The site on this target, a DUF721 domain-containing protein from Bacteroidales, poses a mixed chemical problem. Its helices present greasy isoleucine, leucine and valine side chains among charged and polar groups. A binder must cover the nonpolar surface while finding partners for any polar groups it takes out of water.

Target sequence: MKRTEAKNVGQIINDLLKKENLDVALDEHRASALWPQIVGDGINRYTISRSVTGGVMTVRLSSASLANELMLIRASIIQRINEALGREIIHEIIFK

Starting binder, a 119-residue nanobody: QVQLVETGGGLVQPGGSLRLSCAASGFTMAFYDMGWARQVPGKGLEWVSRIDTGGNTDYQDSVKGRFTISRDNAKSTVYLQMNSLKPEDTAVYYCAKFHFPYEDEGALWGQGTQVTVSS

A model of the two together, with the target as the first chain:
Amino acid sequence: MKRTEAKNVGQIINDLLKKENLDVALDEHRASALWPQIVGDGINRYTISRSVTGGVMTVRLSSASLANELMLIRASIIQRINEALGREIIHEIIFK
Amino acid sequence: QVQLVETGGGLVQPGGSLRLSCAASGFTMAFYDMGWARQVPGKGLEWVSRIDTGGNTDYQDSVKGRFTISRDNAKSTVYLQMNSLKPEDTAVYYCAKFHFPYEDEGALWGQGTQVTVSS
């Protein structure tokens, strides 16, 4: 068969790593985008920003009392986000 | 400590009216959906009504047009106005706090207030 169309092992590994990094970035973006749906309008209107990197969602809130309340249900928020994605993307949430 | 305290239950004749109140404490009510459920004798717990943070309401079909849920976030109080009461409305009524919108379970419940509709 044609060997000139085959990539060497190093090229195949690099291509897989690039694809996986893009897939992770897309999933992390989707996780961030789910926040308003998961927590609802009442909580979301106090959300200044949110981002996901390395499976950690960072959420900035304009209310310290809301942040304290959400810490108590942090595990439930993580579970609902991952269920909506269909896989385990988020493993930690930090409120600032 | 999070607490929900229901009041306003009692004995009323068919066709009568009652207004239930739910005093919430230990959390900021404005952040959460609130609702009412009832425990009918010999049956399980069933949802009655729900009100979201924007004031949108939803009702079980059997109470639509007769019951009205409302909220006063400044007083941390939820109300259920019950009109045209029927014997089948006899139940213990519970106020509920939802952690998330569209949550089917996992609500925090109060102690309940008895409503009895009987001639």

All structures and binding changes here are computational predictions, not experimental observations. Numbering runs sequentially along each chain and follows no antibody scheme. Substitutions are always in the binder, whose binding loops are CDR1, CDR2 and CDR3. Each variant is built from and compared with the working design, the best so far.

## Variant 1: position 100

Is Phe100→Gln likely to make the binder stickier toward the target?

Result: No, it is predicted to be less sticky. In CDR3, Phe100 lies against target Ile73, Ser76, Ile77 and Arg80, all on one helix. With glutamine, no reliable binding arrangement emerges. A polar amide is probably a poor replacement for a ring covering two isoleucines.

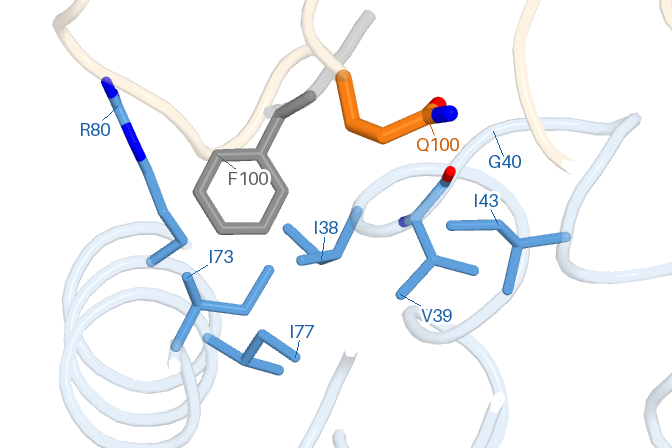
Phe100→Gln near target Ile73, Ile77 and Arg80, with the old side chain gray, the new one orange and target residues blue. Only one of the repeated predictions is pictured each time, with dashes for its possible hydrogen bonds; some don't hold up in repeat predictions, and the text doesn't count them.

## Variant 2: position 31

Briefly: Phe31→Arg and binding?

Result: Predicted to impair it. Phe31 in CDR1 rests against target Tyr46, Leu66 and Glu69. Arginine could in principle pair with that glutamate, but the variant cannot be placed with confidence, suggesting that the ring's packing matters more.

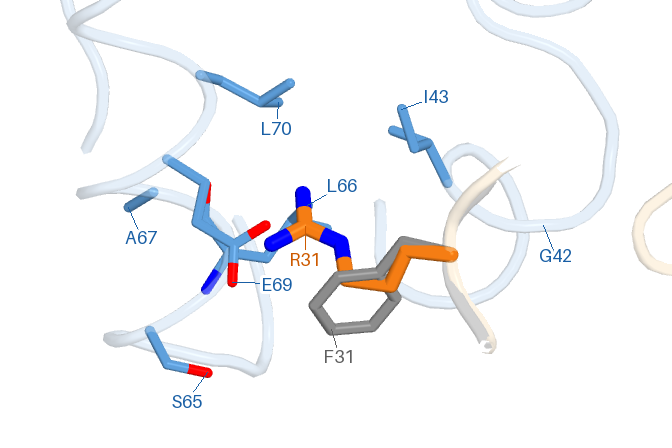
Phe31→Arg, laid onto the earlier design's pose, near target Leu66 and Glu69.

## Variant 3: position 53

Is binding to the target diminished in the Thr53→Ser variant?

Result: No, predicted binding is about the same. Both side chains at this CDR2 position hydrogen-bond to the backbone of target Gly42. Serine lacks threonine's methyl group and loses the packing against that glycine, apparently at little cost. The working design keeps threonine.

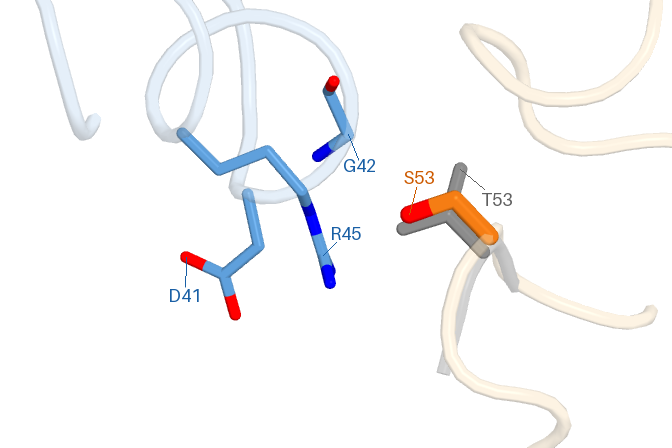
Thr53→Ser beside target Asp41, Gly42 and Arg45.

## Variant 4: positions 31 and 100

What does Phe31→Ile + Phe100→Tyr do to binding?

Result: It weakens predicted binding. One substitution removes the ring beside target Tyr46 and Leu66, and the other adds a hydroxyl to the ring beside target Ile73 and Ile77. The binder's placement becomes uncertain, and either change could be responsible.

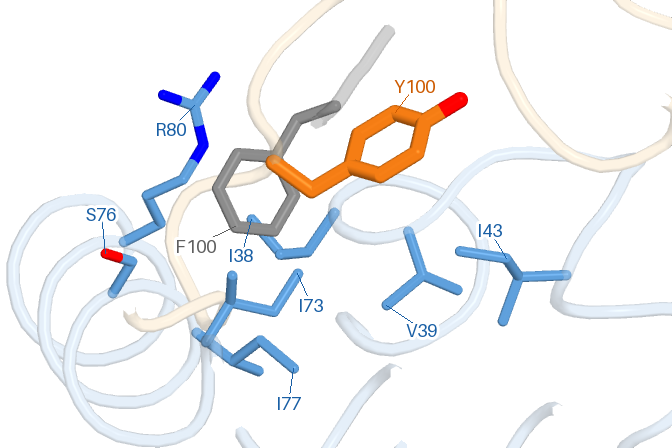
Phe100→Tyr, superimposed on the earlier design's pose, near target Ile73, Ile77 and Arg80.

## Variant 5: position 31

Does Phe31→Tyr render the binder less effective at binding the target?

Result: No, it is computed to be about equally effective. The ring still meets target Tyr46, Leu66 and Glu69, and its hydroxyl hydrogen-bonds to target Ser63 and Ser65. Binder Pro101 meanwhile loses contact with target Ile38. The new bonds may only repay the cost of taking the hydroxyl out of water. Phe31 stays.

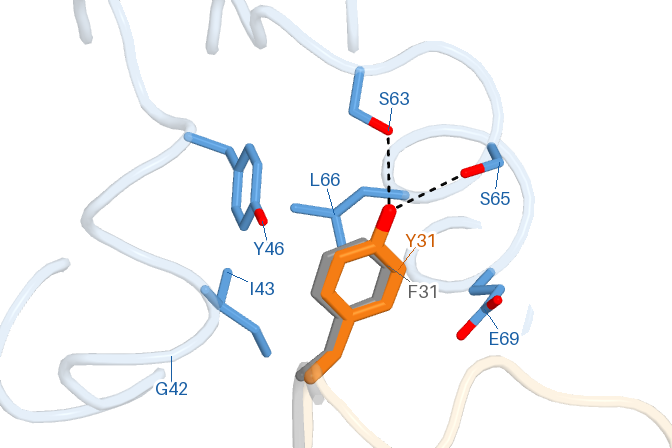
Phe31→Tyr among target Tyr46, Ser63, Ser65, Leu66 and Glu69.

## Variant 6: positions 31 and 32

What's the verdict on Phe31→Arg + Tyr32→Asn?

Result: Unfavourable, with weaker binding expected. The pair removes both the Phe31 ring and the Tyr32 hydroxyl that bonds to target Glu69, leaving no dependable model of the complex. Arg31 is already unfavourable alone, and Asn32 does not rescue it.

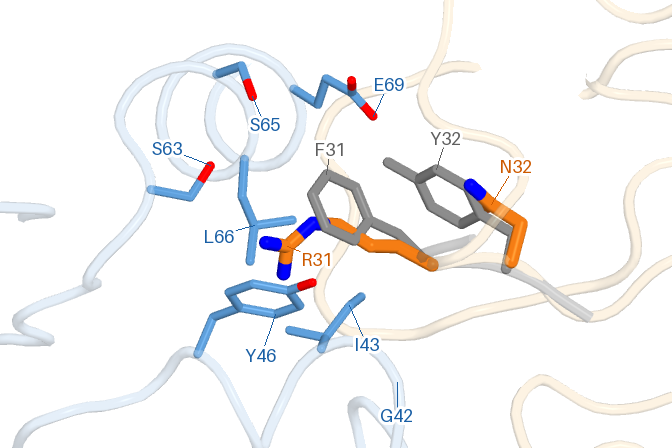
Phe31→Arg + Tyr32→Asn, laid onto the earlier design's pose, near target Tyr46, Leu66 and Glu69.

## Variant 7: positions 53 and 100

Is Thr53→Tyr + Phe100→Asp likely to make the binder stickier?

Result: No, less sticky is the prediction. How this variant sits on the target is unclear. Tyrosine may crowd target Gly42, where threonine fits closely, and aspartate may bring an unwelcome charge to target Ile73 and Ile77. The two effects cannot be separated.

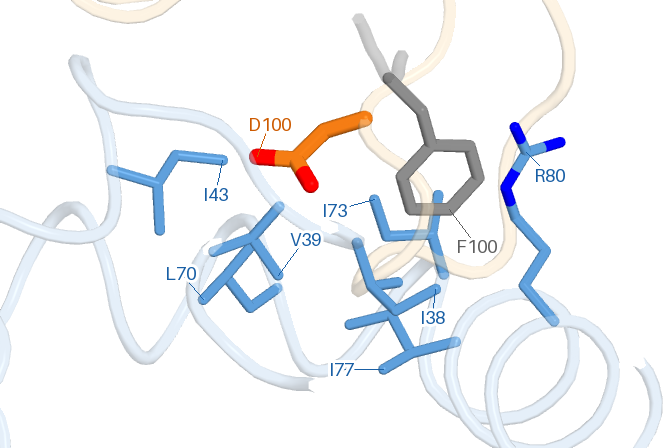
Phe100→Asp, overlaid on the earlier design's pose, near target Ile73, Ile77 and Arg80.

## Variant 8: positions 32 and 99

Briefly: Tyr32→Val + His99→Tyr and binding?

Result: Expected to impair it. Valine cannot reproduce Tyr32's hydrogen bond to target Glu69, while tyrosine adds bulk where CDR3's His99 meets target Ile73. Either could hurt, and the modelled complex is too uncertain to supply new contacts.

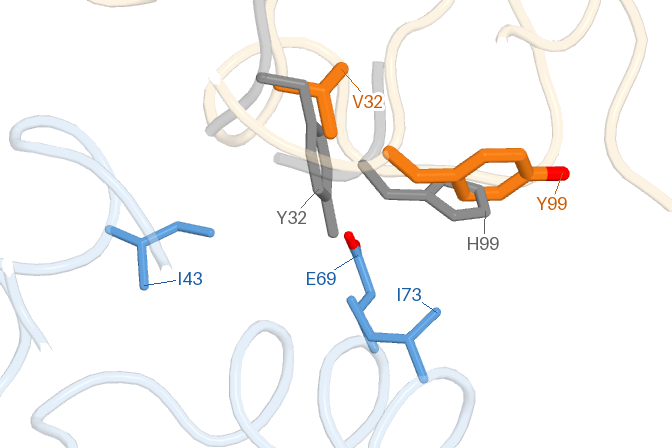
Tyr32→Val + His99→Tyr near target Ile43, Glu69 and Ile73.

## Variant 9: position 32

Is binding diminished in the Tyr32→Arg variant?

Result: Yes, predicted binding is diminished. Trading a hydrogen bond to target Glu69 for a salt bridge looks plausible, yet the binder finds no convincing placement. Tyrosine's rigid ring may position its donor in a way that flexible arginine cannot.

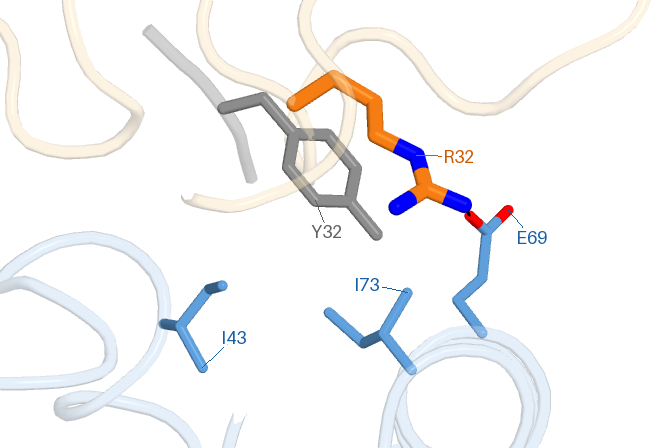
Tyr32→Arg beside target Ile43, Glu69 and Ile73.

## Variant 10: position 31

What does Phe31→Met do to binding?

Result: It weakens modelled binding. Methionine is nonpolar too, but gives no trustworthy fit to replace the ring's contacts with target Tyr46, Leu66 and Glu69. This patch seems to favour a flat aromatic shape. The starting binder remains the working design.

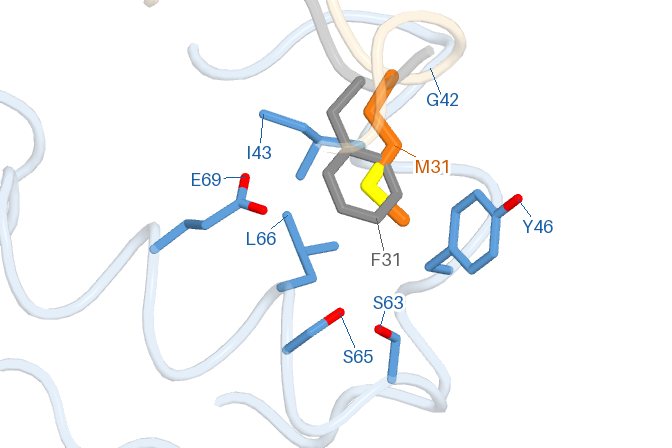
Phe31→Met near target Tyr46, Leu66 and Glu69.

## Variant 11: positions 30 and 54

Does Ala30→Arg + Gly54→Asn render the binder less effective?

Result: No, it is predicted to bind more effectively. Ala30 in CDR1 only grazes target Gly42, and Gly54 in CDR2 has no consistent partner. Arg30 now hydrogen-bonds to target Tyr46, and Asn54 to target Asp41 and Arg45, although binder Pro101 loses contact with target Ile38.

Longer polar side chains appear to reach groups that the small residues leave unused, but neither substitution can be credited alone. Both enter the working design.

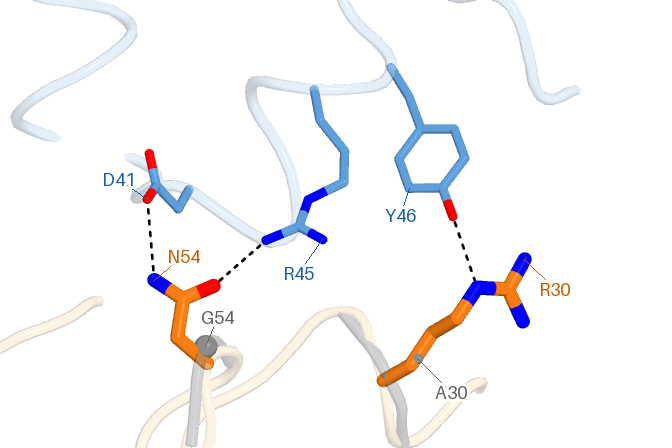
Ala30→Arg + Gly54→Asn with target Asp41, Arg45 and Tyr46.

## Variant 12: positions 28 and 31

What's the verdict on Thr28→Val + Phe31→Tyr?

Result: Unfavourable, with weaker computed binding. Thr28 in CDR1 bonds to target Glu69 through both backbone and side chain. Valine, similar in shape but lacking the hydroxyl, keeps only the backbone bond.

Tyr31 again bonds to target Ser63 and Ser65, while binder Tyr32 and Phe100 gain packing against target Glu69 and Ile73, respectively. Since Tyr31 alone is neutral in the starting binder, the lost threonine hydroxyl is the likelier cause, though it is not tested separately.

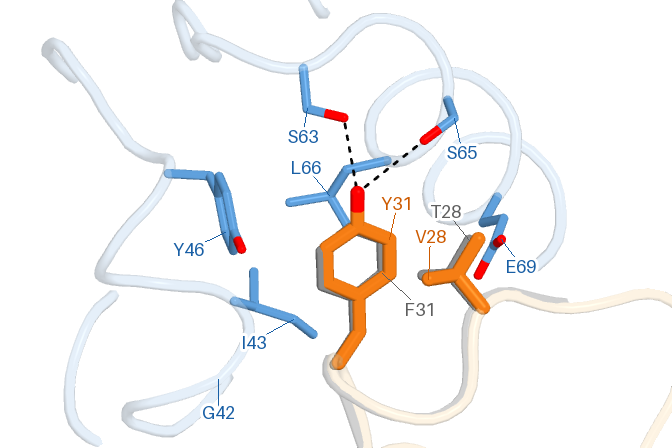
Thr28→Val + Phe31→Tyr near target Tyr46, Ser63, Ser65 and Glu69.

## Variant 13: position 99

Is His99→Asn likely to make the binder stickier?

Result: Yes, it is predicted to be stickier. Asparagine keeps histidine's contact with target Ile73, and neighbouring binder Phe100 gains packing against the same residue. The smaller side chain may give that ring room to settle. Asn99 joins the working design.

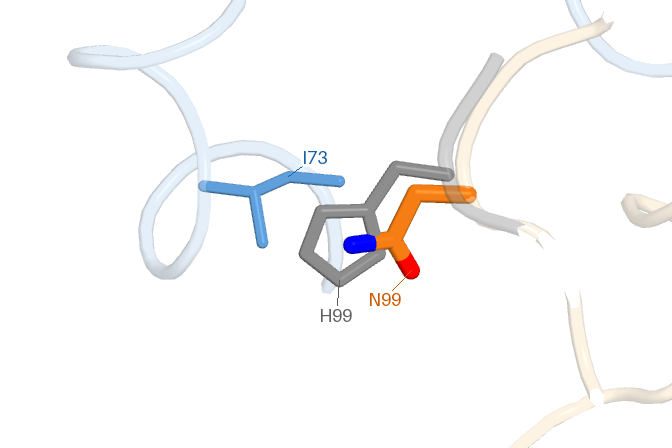
His99→Asn beside target Ile73.

## Variant 14: position 100

Briefly: Phe100→Lys and binding?

Result: Predicted to impair it severely. In the working design, Phe100 now covers target Val39, Ile73 and Ile77. With lysine, the binder has no well-defined position. A charged tip probably suits this nonpolar cluster poorly, and a slender chain covers less of it than a ring.

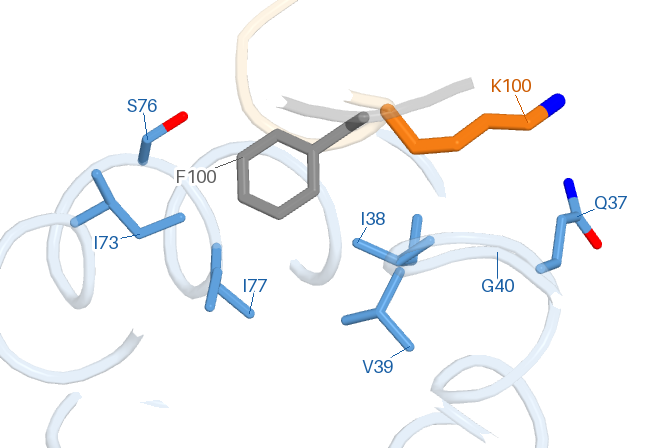
Phe100→Lys near target Val39, Ile73 and Ile77.

## Variant 15: positions 100 and 102

Is binding diminished in the Phe100→Gly + Tyr102→Phe variant?

Result: Yes, modelled binding is greatly diminished. Glycine gives up the packing against target Val39, Ile73 and Ile77 and merely brushes Ile38. Further along CDR3, Tyr102 contacts target Ile38 and Arg80, whereas Phe102 meets target Gln37. Losing the ring at 100 is the likelier problem, given the other results there, but both changes may contribute.

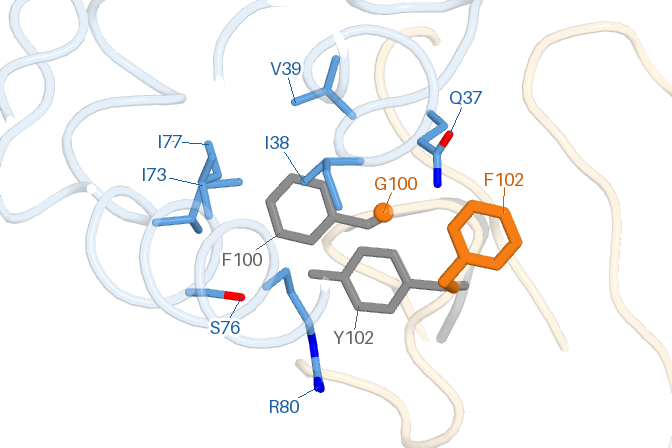
Phe100→Gly + Tyr102→Phe among target Gln37, Ile38, Ile73, Ile77 and Arg80.

## Variant 16: position 31

What does Phe31→Leu do to binding?

Result: It weakens predicted binding. Leucine still touches target Tyr46 and Leu66 but exchanges Glu69 for Gly42 and Ile43. Binder Tyr32 also gains contact with target Ile43. In CDR2, however, Thr53 loses its bond and packing with target Gly42, and Asn54 its bond to target Asp41. The branched side chain may shift how the binder sits, at the expense of a neighbouring loop.

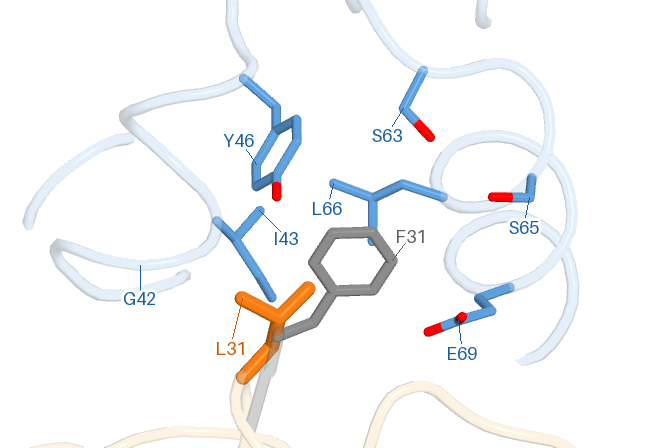
Phe31→Leu among target Gly42, Ile43, Tyr46 and Leu66.

## Variant 17: position 31

Does Phe31→Tyr render the current working design less effective at binding?

Result: No, it is expected to be about equally effective. As in Variant 5, the ring keeps its contacts and the hydroxyl bonds to target Ser63 and Ser65. Extra hydrogen bonds do not necessarily improve a design, and Phe31 is retained.

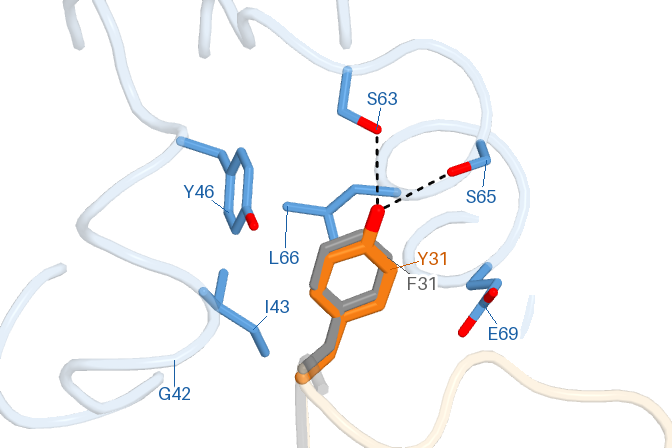
Phe31→Tyr with target Tyr46, Ser63, Ser65, Leu66 and Glu69.

## Variant 18: position 101

What's the verdict on Pro101→Met?

Result: Unfavourable, with much weaker binding predicted. Pro101 in CDR3 nestles against target Val39 and the loop residue Gly40. Methionine keeps only the Gly40 contact, and binder Asn54 loses its bond to target Asp41. These losses seem modest for so large an effect, so proline's constrained backbone may also help shape CDR3.

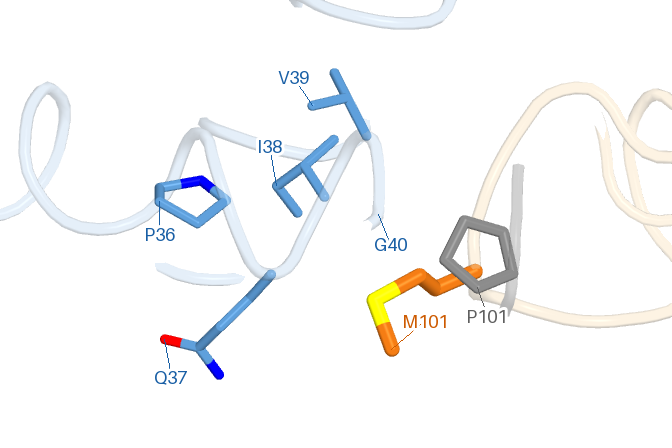
Pro101→Met beside target Ile38, Val39 and Gly40.

## Variant 19: position 102

Is Tyr102→Glu likely to make the binder stickier?

Result: Yes, it is computed to be stickier. Tyrosine lies against target Ile38 and Arg80, whereas glutamate only skims target Gln37 and Arg80. The new interaction is next door, where binder Glu103 forms a salt bridge with target Arg80. Removing the bulky ring may give Glu103 access to the arginine. Glu102 is carried forward.

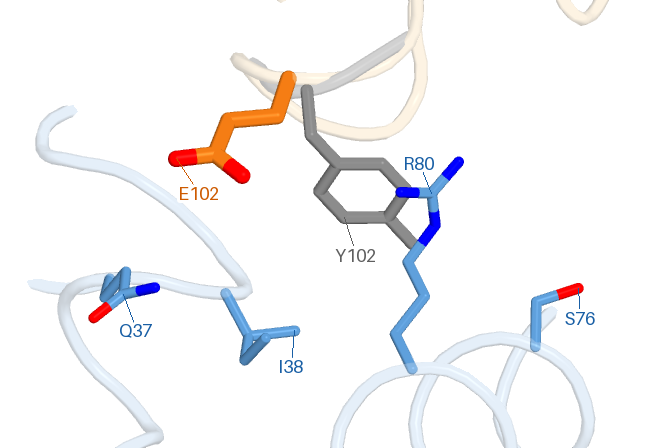
Tyr102→Glu near target Gln37, Ile38, Ser76 and Arg80.

## What this target wants

The best design overall is Variant 19, carrying Ala30→Arg + Gly54→Asn + His99→Asn + Tyr102→Glu. It is predicted to bind far better than the starting binder, with moderate confidence in the modelled interface.

Final sequence: QVQLVETGGGLVQPGGSLRLSCAASGFTMRFYDMGWARQVPGKGLEWVSRIDTNGNTDYQDSVKGRFTISRDNAKSTVYLQMNSLKPEDTAVYYCAKFNFPEEDEGALWGQGTQVTVSS

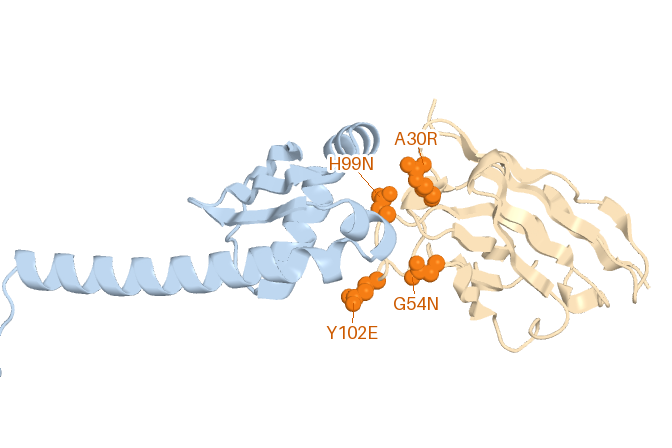
The whole final complex, with the target pale blue, the binder pale orange and side chains that differ from the start as orange spheres.

The predictions favour a binder with two aromatic anchors. Phe100 covers the target helix around Ile73 and Ile77, while phenylalanine or tyrosine at 31 fits against target Tyr46, Leu66 and Glu69. On either side of Phe100, they favour a compact asparagine at 99 against target Ile73, and proline at 101 against target Val39 and Gly40.

Around these anchors, the preference is for well-placed polar groups. Binder Thr28 and Tyr32 bond to target Glu69, and threonine or serine at 53 bonds to the backbone of target Gly42. Binder Arg30 and Asn54, favoured as a pair, reach target Tyr46 and Arg45 in the final model. Glutamate is preferred to tyrosine at 102, apparently because binder Glu103 can then pair with target Arg80.

The predictions argue against charged or non-aromatic replacements for either anchor, and against arginine at 32 or methionine at 101. Removing the hydroxyl at 28 also looks risky. A nearby opposite charge on the target is not, by itself, a reason to give up a ring that fits.